# Antibody substitutions against a CUB domain

The target was a CUB domain of human CUB and sushi domain-containing protein 1.

Target sequence: CPANEVRTGSSGVILSPGYPGNYFNSQTCSWSIKVEPNYNITIFVDTFQSEKQFDALEVFDGSSGQSPLLVVLSGNHTEQSNFTSRSNQLYLRWSTDHATSKKGFKIRYAAP

Starting antibody Fv, numbered sequentially along each chain: VH: EVTLKESGPALVKPTQTLTLTCTFSGFSLAKKVYQAGWIRQPPGKALEWLANIRHDDAKFYNPSLKNRLTISKDTSKNQVVLTMTNMDPVDTATYYCARVLVEGIDVWGQGTMVTVSS VL: DIQMTQSPSSLSASVGDRVTITCLASEDIFNGLAWYQQKPGKAPKLLIYAADKLESGVPSRFSGSGSGTDYTLTISSLQPEDFATYYCQQTVSNEWTFGGGTKVEIK

The two are predicted to dock like this:
């Protein structure tokens, strides 16, 4: 489970720990995405399934958990969806409670 | 089924500290998709945001008032507390607590009127 | 901080009229905008979130539109129960701000 894994490329894939198997309980994982200044970052949600409201992927528009929230993903997100940052950085935090795991997530990101 | 109830004094003297408590029913403050917040409204005037608190204890304050505000929560009691120091008659308002999502405030308390006068 | 300018400050309209309320942000808020209705003596009620999404239980005569800095709340056919004050709010930053409100009076 990464702790602030840094991503500096213009695209990539982030997976829940254990993917494509179920994710693990009682984890906190985080990633930082930083692209060139003046570019935005778009997150594409390919798969997302978690225990609703207890297990969540928080996406912050900026460099830390003190940055504004762009979106909080929890539960099932089976419809194609994407979210675009206002800045050139995103901070992602995945946290799970002590019970009930699900398929987890596969997300892609890209900058123009 | 979700309800929010404000409690605290109706009358406060200038320079005193106001303490307001919001008790949440029908959901838990431990859930990660929610935040809790406080908004006030002086009589006949616009809404003014005061503070938010997140599940991980991150706190955000109206910058014009941040030196006077403290927000805290007690997850075990399902309560959120706002403290506002050095009260003045201009702080006379209805104070609302709120359930907060990324997209806005989906549940409001009924509000409690606080009058500041000598 | 992000300032929200709401116009008009008040209006009078007849039942059945189309009513439009405007909210102008001091910078791009990326559709991070909510609309609230407040009736006298009551707490506000969420109508619209994410600029154009209708909250559950809100009548379909209410709609939101706009992008960038310019946002609009529309009531397609004003009803007597729509007498209220309406507020916009940006939700894009950690430091939330409301518009000044628009009081809608029924003639």
């Amino acid at each position: 489970c990464p702790a602030n894994e840094v991503r500096t490329g213009s695209s990539g894939v982030i997976l829940s720990p254990g993917y494509p198997g179920n994710y693990f309980n009682s984890q906190t994982c985080s990633w930082s995405i930083k692209v060139e200044p003046n570019y935005n970052i778009t997150i594409f949600v390919d798969t997302f399934q978690s225990e609703k409201q207890f297990d969540a992927l928080e996406v912050f528009d900026g460099s830390s958990g003190q940055s504004p929230l762009l979106v909080v993903l929890s539960g099932n997100h089976t419809e194609q969806s994407n979210f675009t940052s206002r800045s050139n950085q995103l901070y992602l935090r995945w946290s799970t409670d002590h019970a009930t795991s699900k398929k987890g997530f596969k997300i892609r990101y890209a900058a123009p | 089924e979700v309800t929010l109830k404000e409690s605290g004094p109706a009358l406060v003297k200038p320079t005193q500290t106001l303490t307001l408590t919001c008790t949440f029913s029908g959901f838990s403050l431990a859930k990660k998709v929610y935040q809790a917040g406080w908004i006030r409204q002086p009589p006949g005037k616009a809404l003014e945001w005061l503070a938010n608190i997140r599940h991980d204890d991150a706190k955000f304050y109206n910058p014009s008032l941040k030196n006077r505000l403290t927000i805290s929560k007690d997850t075990s009691k399902n309560q959120v507390v706002l403290t506002m120091t050095n009260m003045d008659p201009v702080d006379t308002a209805t104070y609302y607590c709120a359930r907060v999502l990324v997209e806005g405030i989906d549940v409001w308390g009924q509000g409690t009127m606080v009058t500041v006068s000598s | 901080d992000i300032q929200m300018t709401q116009s008009p400050s008040s209006l009078s309209a007849s039942v059945g009229d189309r009513v439009t309320i405007t909210c102008l942000a001091s910078e791009d808020i990326f559709n991070g905008l909510a609309w609230y209705q407040q009736k006298p003596g009551k707490a506000p009620k969420l109508l619209i979130y994410a600029a154009d999404k209708l909250e559950s239980g809100v009548p379909s005569r209410f709609s939101g539109s706009g992008s960038g800095t310019d946002y609009t709340l529309t009531i397609s056919s004003l009803q007597p129960e729509d007498f209220a004050t309406y507020y916009c709010q940006q939700t894009v930053s950690n430091e939330w701000t409301f518009g000044g409100g628009t009081k809608v009076e029924i003639k």

All structures and binding effects here were computed, and only experiments could confirm them.

## 1. Heavy-chain 55 and 100, light-chain 52

We began with arginine in place of heavy-chain His55, threonine in place of heavy-chain Val100 and serine in place of light-chain Asp52. The mutant scored about level with the starting design, which remained the incumbent, our best so far. Histidine had hydrogen-bonded to target Glu58. Arginine made a salt bridge there but lay near target Arg93, so attraction and repulsion may have cancelled. The other positions made no steady contact.

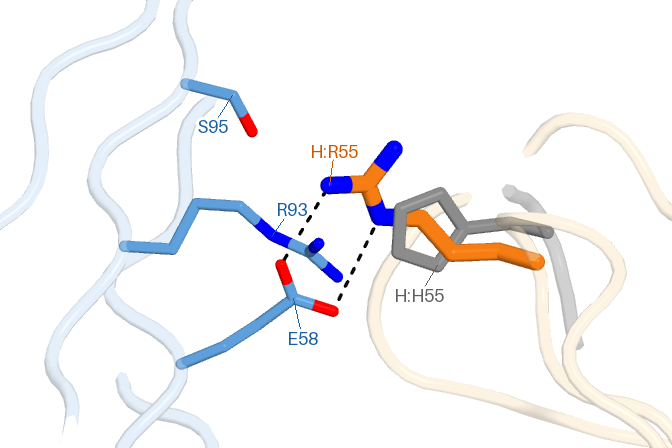
Arginine (new, orange) in place of heavy-chain His55 (old, gray), with target Glu58, Arg93 and Ser95 in blue. Dashes in these pictures mark polar contacts in a single prediction; a bond that most other predictions lack is treated as absent in the text.

## 2. Heavy-chain 55 and 56, light-chain 30

Next came alanine and tryptophan in place of heavy-chain His55 and Asp56, with arginine in place of light-chain Phe30. The predicted loss was large, and the complex could not be modelled reliably. Plausibly, target Glu58 and Arg93 had lost their polar partners, while target Arg86 faced a like charge instead of a ring.

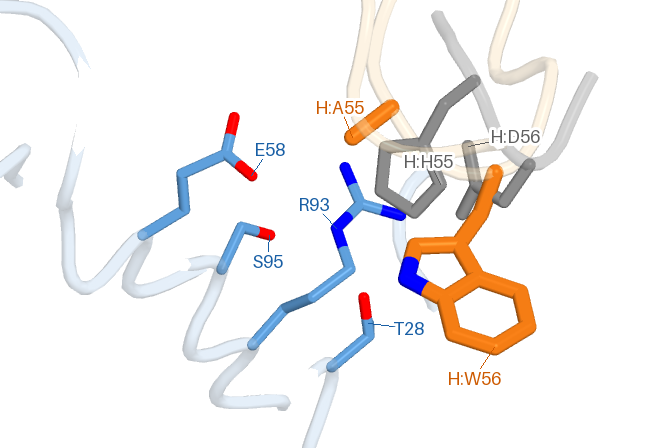
Alanine and tryptophan in place of heavy-chain His55 and Asp56, old binder overlaid on the new pose, with target Glu58 and Arg93.

## 3. Heavy-chain 30, light-chain 30 and 93

This mutant had leucine in place of heavy-chain Ala30, and tyrosine and threonine in place of light-chain Phe30 and Ser93. It was a better predicted binder and became the incumbent. Tyrosine kept a ring against target Arg86, which gained a salt bridge with light-chain Glu27 and a hydrogen bond to the backbone of light-chain Asp28. Those bonds may explain the gain, since threonine only grazed the target and leucine made no lasting contact.

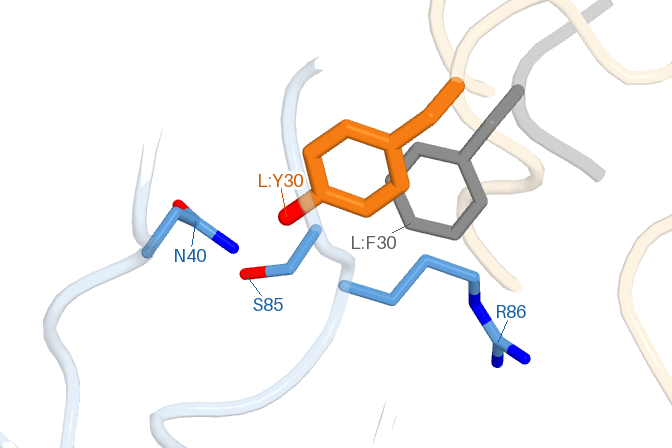
Tyrosine in place of light-chain Phe30, with target Asn40, Ser85 and Arg86.

## 4. Heavy-chain 32 and 55, light-chain 92 and 93

Histidine and asparagine in place of heavy-chain Lys32 and His55 came with glutamate and tryptophan in place of light-chain Val92 and Thr93. The mutant scored far below the incumbent, with no dependable placement. The lysine had hydrogen-bonded with target Gln53, Phe54 and Ser95, and the original histidine with target Glu58, so neighbouring anchors may have been disturbed together.

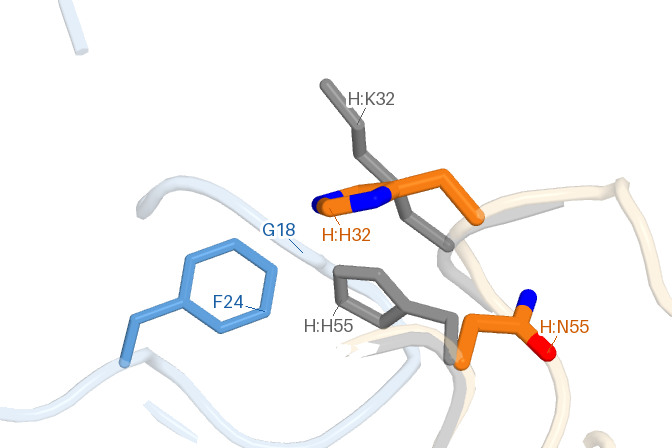
Histidine and asparagine in place of heavy-chain Lys32 and His55, old binder overlaid, with target Gly18 and Phe24.

## 5. Heavy-chain 32 and 34, light-chain 30 and 93

Here we had asparagine and phenylalanine in place of heavy-chain Lys32 and Tyr34, and phenylalanine and serine in place of light-chain Tyr30 and Thr93. The result was far inferior by the score, and its pose uncertain. It gave up the lysine side chain and the hydroxyl that had bonded to target Gln53, while undoing the light-chain substitutions of mutant 3.

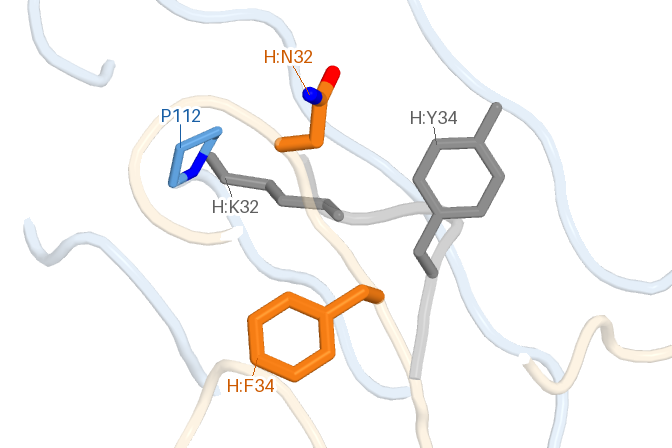
Asparagine and phenylalanine in place of heavy-chain Lys32 and Tyr34, old binder overlaid, with target Pro112.

## 6. Heavy-chain 32, 55 and 101

With serine, arginine and proline in place of heavy-chain Lys32, His55 and Leu101, the antibody was predicted to bind much more weakly. Serine bonded to the backbone of target Gln53 but lacked lysine's reach to target Phe54 and Ser95. Arginine bonded to target Ser95 instead of Glu58, and heavy-chain Lys31 and Tyr34 let go of target Gln53. Proline made no steady contact, though it may have reshaped its loop.

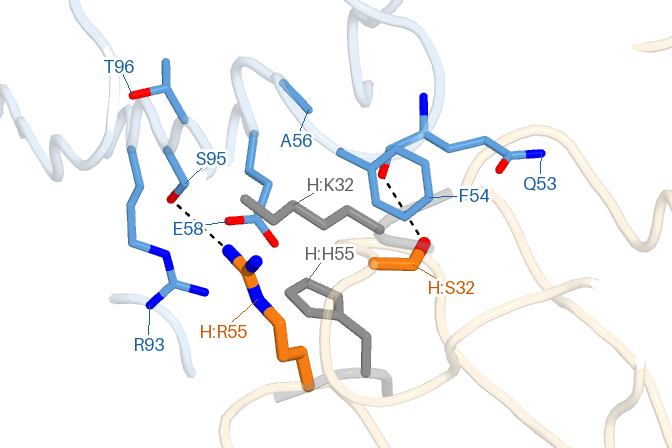
Serine and arginine in place of heavy-chain Lys32 and His55, with target Gln53, Phe54, Glu58 and Ser95.

## 7. Heavy-chain 31, 34 and 104, light-chain 32

Serine, phenylalanine and aspartate went in place of heavy-chain Lys31, Tyr34 and Gly104, and arginine in place of light-chain Gly32. A slight predicted gain made this the incumbent. Arginine reached the backbone of target Leu69 with a hydrogen bond that glycine had not made. Serine bonded to the backbone of target Gln53 but gave up lysine's packing, phenylalanine lost tyrosine's bond to that glutamine, and aspartate found no partner. The new light-chain contact perhaps outweighed those losses.

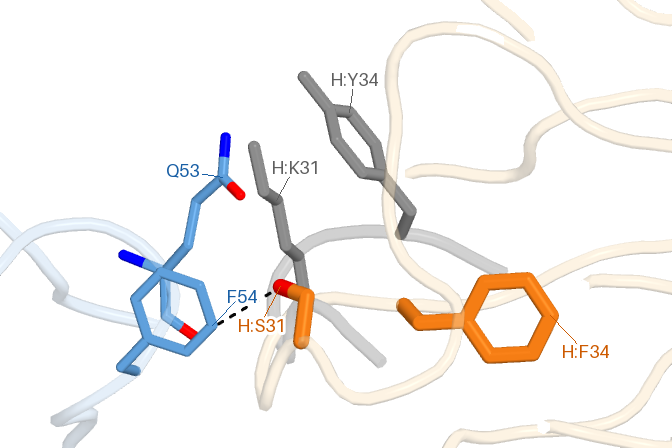
Serine and phenylalanine in place of heavy-chain Lys31 and Tyr34, with target Gln53 and Phe54.

## 8. Heavy-chain 31 and 32, light-chain 30

What about lysine and serine in place of heavy-chain Ser31 and Lys32, with phenylalanine in place of light-chain Tyr30? That scored below the incumbent. Shifted by one position, lysine only brushed target Phe54 and His98, while serine held only target Gln53. Phenylalanine still lay against target Arg86, making the heavy-chain swap the likelier cause.

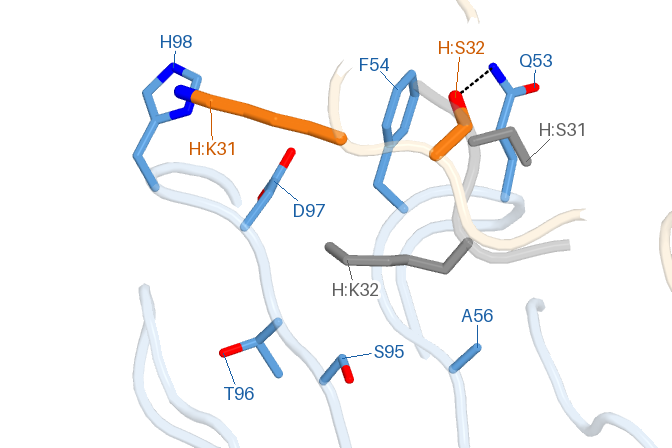
Lysine and serine in place of heavy-chain Ser31 and Lys32, with target Gln53, Phe54, Ser95 and His98.

## 9. Heavy-chain 31, 35 and 58, light-chain 92

Tyrosine, tryptophan and threonine in place of heavy-chain Ser31, Gln35 and Ala58 accompanied tyrosine in place of light-chain Val92. This was a much poorer predicted binder, without a trustworthy structure. The old residues had sat by target Gln53, Leu69, Gln66 and Arg86, respectively. Every replacement was larger, so crowding was a possible cause.

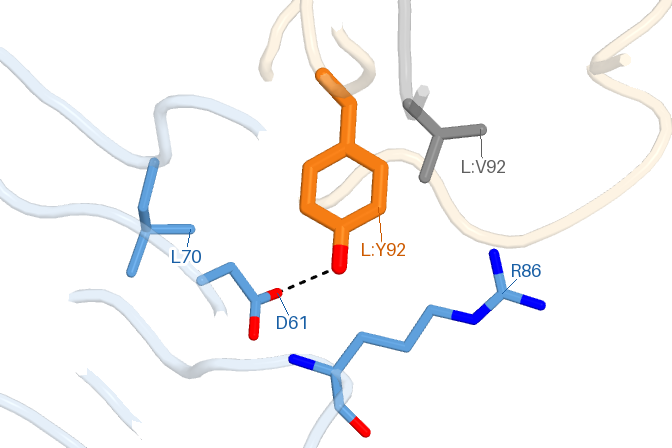
Tyrosine in place of light-chain Val92, with target Asp61, Leu70 and Arg86.

## 10. Heavy-chain 32 and 33, light-chain 32 and 94

We then had histidine and tyrosine in place of heavy-chain Lys32 and Val33, and isoleucine and valine in place of light-chain Arg32 and Asn94. A large predicted loss followed, leaving the new contacts unsettled. The heavy-chain pair had held target Gln53. The light-chain pair had hydrogen-bonded to the target backbone at Leu69 and Gln66, something hydrocarbon side chains cannot do.

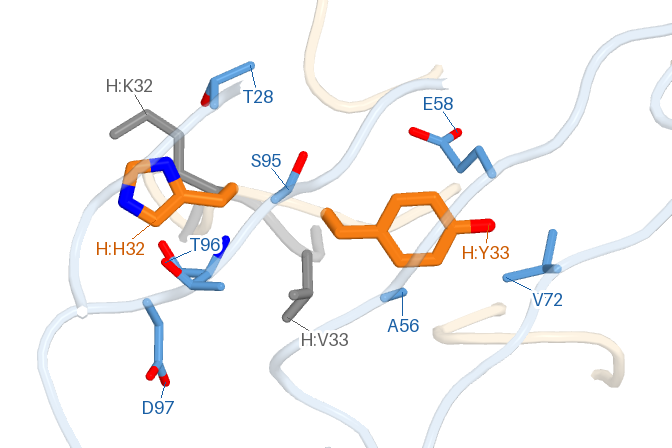
Histidine and tyrosine in place of heavy-chain Lys32 and Val33, old binder overlaid, with target Ala56, Val72 and Ser95.

## 11. Heavy-chain 31, 101 and 102

Lysine, threonine and proline in place of heavy-chain Ser31, Leu101 and Val102 scored far below the incumbent. Valine had covered a hydrophobic patch of target Leu69, Val71 and Val72, whereas proline met only Leu69. Threonine made no steady contact, and the new lysine lay against target Gln53 and Phe54. Reduced cover of the patch, or a stiffer CDR-H3, may have been responsible.

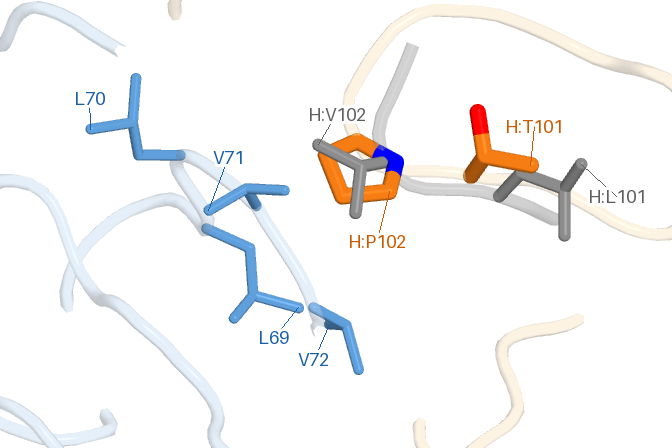
Threonine and proline in place of heavy-chain Leu101 and Val102, with target Leu69 through Val72.

## 12. Heavy-chain 27, light-chain 32 and 92

This mutant carried leucine in place of heavy-chain Phe27, and methionine and glutamine in place of light-chain Arg32 and Val92. It was inferior by the score. Glutamine added a hydrogen bond to target Arg86, but methionine lost the bond to target Leu69, and leucine only skimmed target Gln53, where the ring had rested. The added bond apparently did not cover the cost.

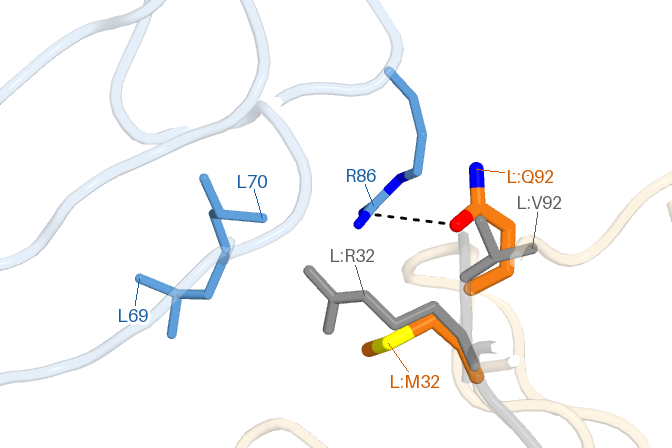
Methionine and glutamine in place of light-chain Arg32 and Val92, with target Leu69, Leu70 and Arg86.

## 13. Heavy-chain 33 and 54, light-chain 94

Glycine and histidine in place of heavy-chain Val33 and Arg54 came with threonine in place of light-chain Asn94. The mutant was predicted to bind far more weakly, in a doubtful orientation. Arginine had lain across target Phe60 and Leu69 while bonding to the target backbone at Gly65 and Ser67, a span probably beyond histidine. Glycine also left no side chain for target Gln53 and Val72.

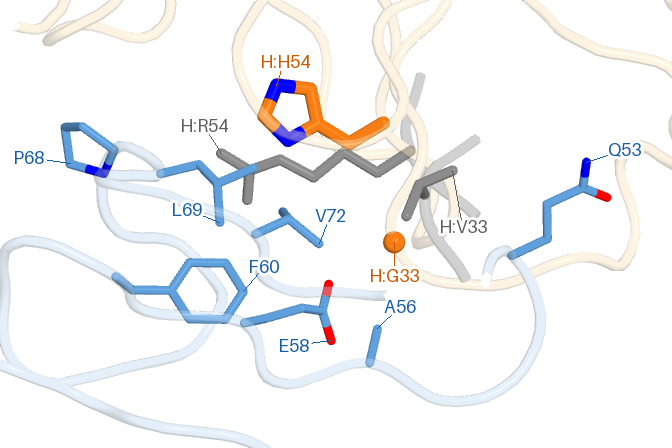
Glycine and histidine in place of heavy-chain Val33 and Arg54, with target Gln53, Phe60, Leu69 and Val72.

## 14. Heavy-chain 31 and 35, light-chain 32

Leucine and phenylalanine in place of heavy-chain Ser31 and Gln35, plus isoleucine in place of light-chain Arg32, brought a large predicted loss. No reliable complex emerged. Each substitution turned a polar residue hydrophobic, presumably sacrificing the hydrogen bonds to the target backbone at Gln53 and Leu69.

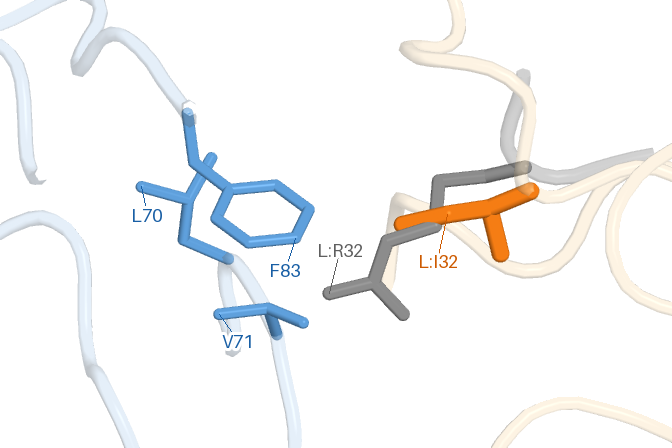
Isoleucine in place of light-chain Arg32, old binder overlaid, with target Leu70, Val71 and Phe83.

## 15. Heavy-chain 33 and 54, light-chain 96

Next were threonine and tryptophan in place of heavy-chain Val33 and Arg54, and tyrosine in place of light-chain Trp96. They made a much poorer predicted binder. The new tryptophan still touched target Leu69 and bonded to target Glu58, but lost arginine's hold on target Phe60, Gly65 and Ser67. That seemed the likeliest cost, as threonine stayed against target Gln53 and the light-chain position had no steady contact either way.

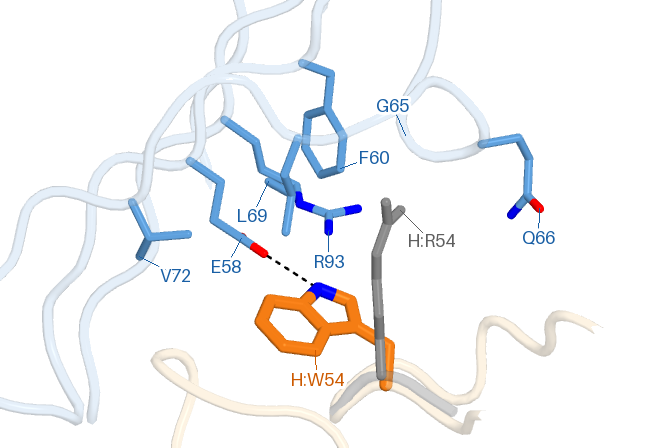
Tryptophan in place of heavy-chain Arg54, with target Glu58, Phe60, Gly65 and Leu69.

## 16. Heavy-chain 27 and 55, light-chain 92 and 94

Tyrosines stood in place of heavy-chain Phe27 and His55, with isoleucine and serine in place of light-chain Val92 and Asn94. The mutant scored far below the incumbent and could not be placed with confidence. Tyrosine may have been too bulky for histidine's spot beside target Glu58, and serine too short to copy asparagine's bond to target Gln66.

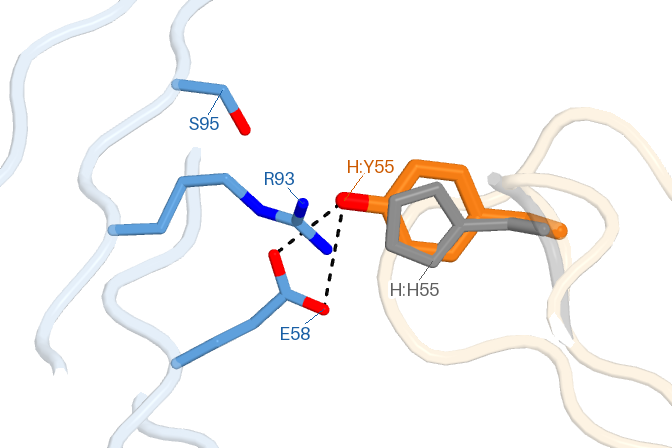
Tyrosine in place of heavy-chain His55, with target Glu58, Arg93 and Ser95.

## 17. Heavy-chain 100, light-chain 95 and 96

Leucine in place of heavy-chain Val100 came with tyrosines in place of light-chain Glu95 and Trp96. The mutant scored slightly above the incumbent and replaced it. None of these positions steadily touched the target before or after, so any benefit was probably indirect. Elsewhere, heavy-chain Ser28 and Ser31 settled against target Phe54 and Gln53, while heavy-chain Phe27 and Val33 left target Gln53 and Val72, respectively.

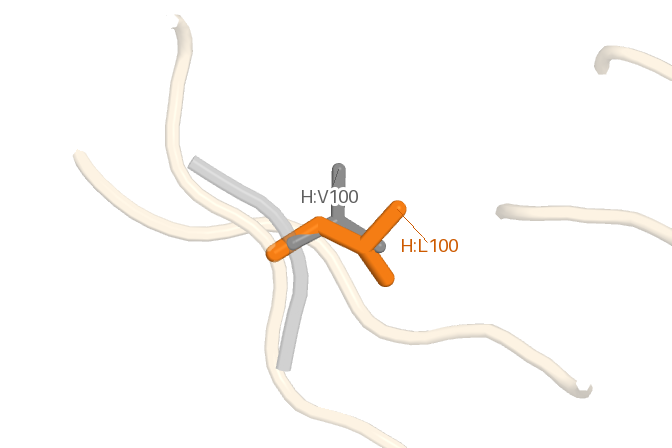
Leucine in place of heavy-chain Val100, with no target residue near enough to draw.

## 18. Heavy-chain 32, light-chain 32 and 93

With valine in place of heavy-chain Lys32 and tryptophans in place of light-chain Arg32 and Thr93, the predicted loss was large and the pose unreliable. Lysine had both packed and hydrogen-bonded around target Phe54 and Ser95, which short, nonpolar valine seemed ill suited to do. The arginine that bonded to target Leu69 was gone too.

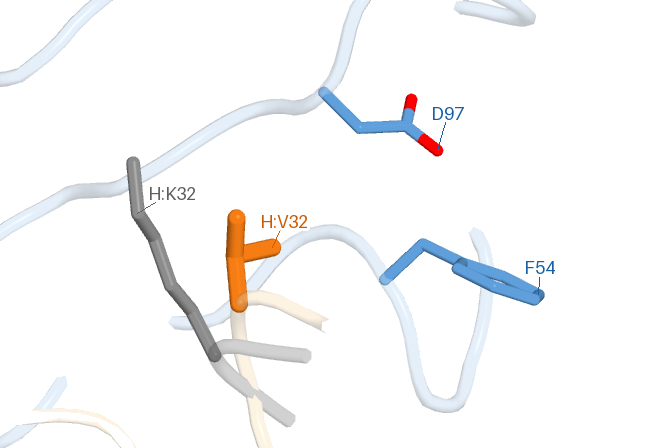
Valine in place of heavy-chain Lys32, old binder overlaid, with target Phe54 and Asp97.

## 19. Heavy-chain 31 and 34, light-chain 96

Lysine and tyrosine in place of heavy-chain Ser31 and Phe34, with tryptophan in place of light-chain Tyr96, brought back three starting residues. The mutant was far inferior by the score. Both restored heavy-chain residues bonded to target Gln53, but heavy-chain Ser28 and Lys32 lost their packing against target Phe54, as did heavy-chain His55 against target Glu58. These shifts did not fully explain so large a drop.

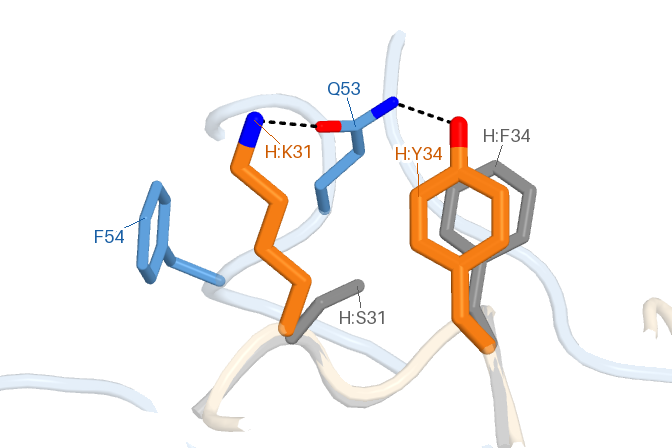
Lysine and tyrosine in place of heavy-chain Ser31 and Phe34, with target Gln53 and Phe54.

## What the predictions favored

The best design was mutant 17, which also carried the substitutions of mutants 3 and 7. It scored far above the start, with a confidently predicted interface.

Final sequence: VH: EVTLKESGPALVKPTQTLTLTCTFSGFSLLSKVFQAGWIRQPPGKALEWLANIRHDDAKFYNPSLKNRLTISKDTSKNQVVLTMTNMDPVDTATYYCARLLVEDIDVWGQGTMVTVSS VL: DIQMTQSPSSLSASVGDRVTITCLASEDIYNRLAWYQQKPGKAPKLLIYAADKLESGVPSRFSGSGSGTDYTLTISSLQPEDFATYYCQQTVTNYYTFGGGTKVEIK

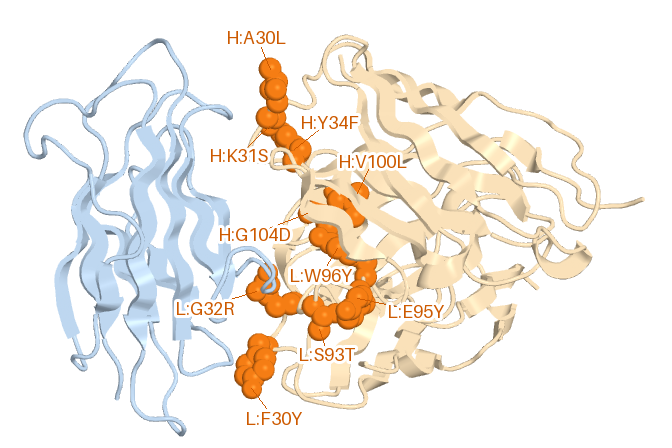
The final complex, with the target pale blue, the antibody pale orange and side chains that differ from the start as orange spheres.

Because substitutions always came in groups, each position's role remained an inference. Around target Gln53, Phe54 and Ser95, the predictions favored the long, polar-tipped heavy-chain Lys32, flanked by small Ser31 and nonpolar Val33 and Phe34. Every mutant that replaced this lysine scored lower.

In the heavy chain they also favored Arg54 across target Phe60 and the nearby backbone, a hydrogen-bonding His55 for target Glu58, acidic Asp56 for target Arg93, and hydrophobic Val102 on target Leu69 and Val71. Arginine at heavy-chain 55 was tolerated in one combination only.

In the light chain, they favored surrounding target Arg86 with acidic Glu27, aromatic Tyr30 and compact Val92, while Arg32 and Asn94 hydrogen-bonded to the target backbone at Leu69 and Gln66.

The things to avoid, by these predictions, were shortening the long basic anchors, making the backbone-binding side chains hydrophobic, crowding the contact loops with large rings, and putting proline into CDR-H3.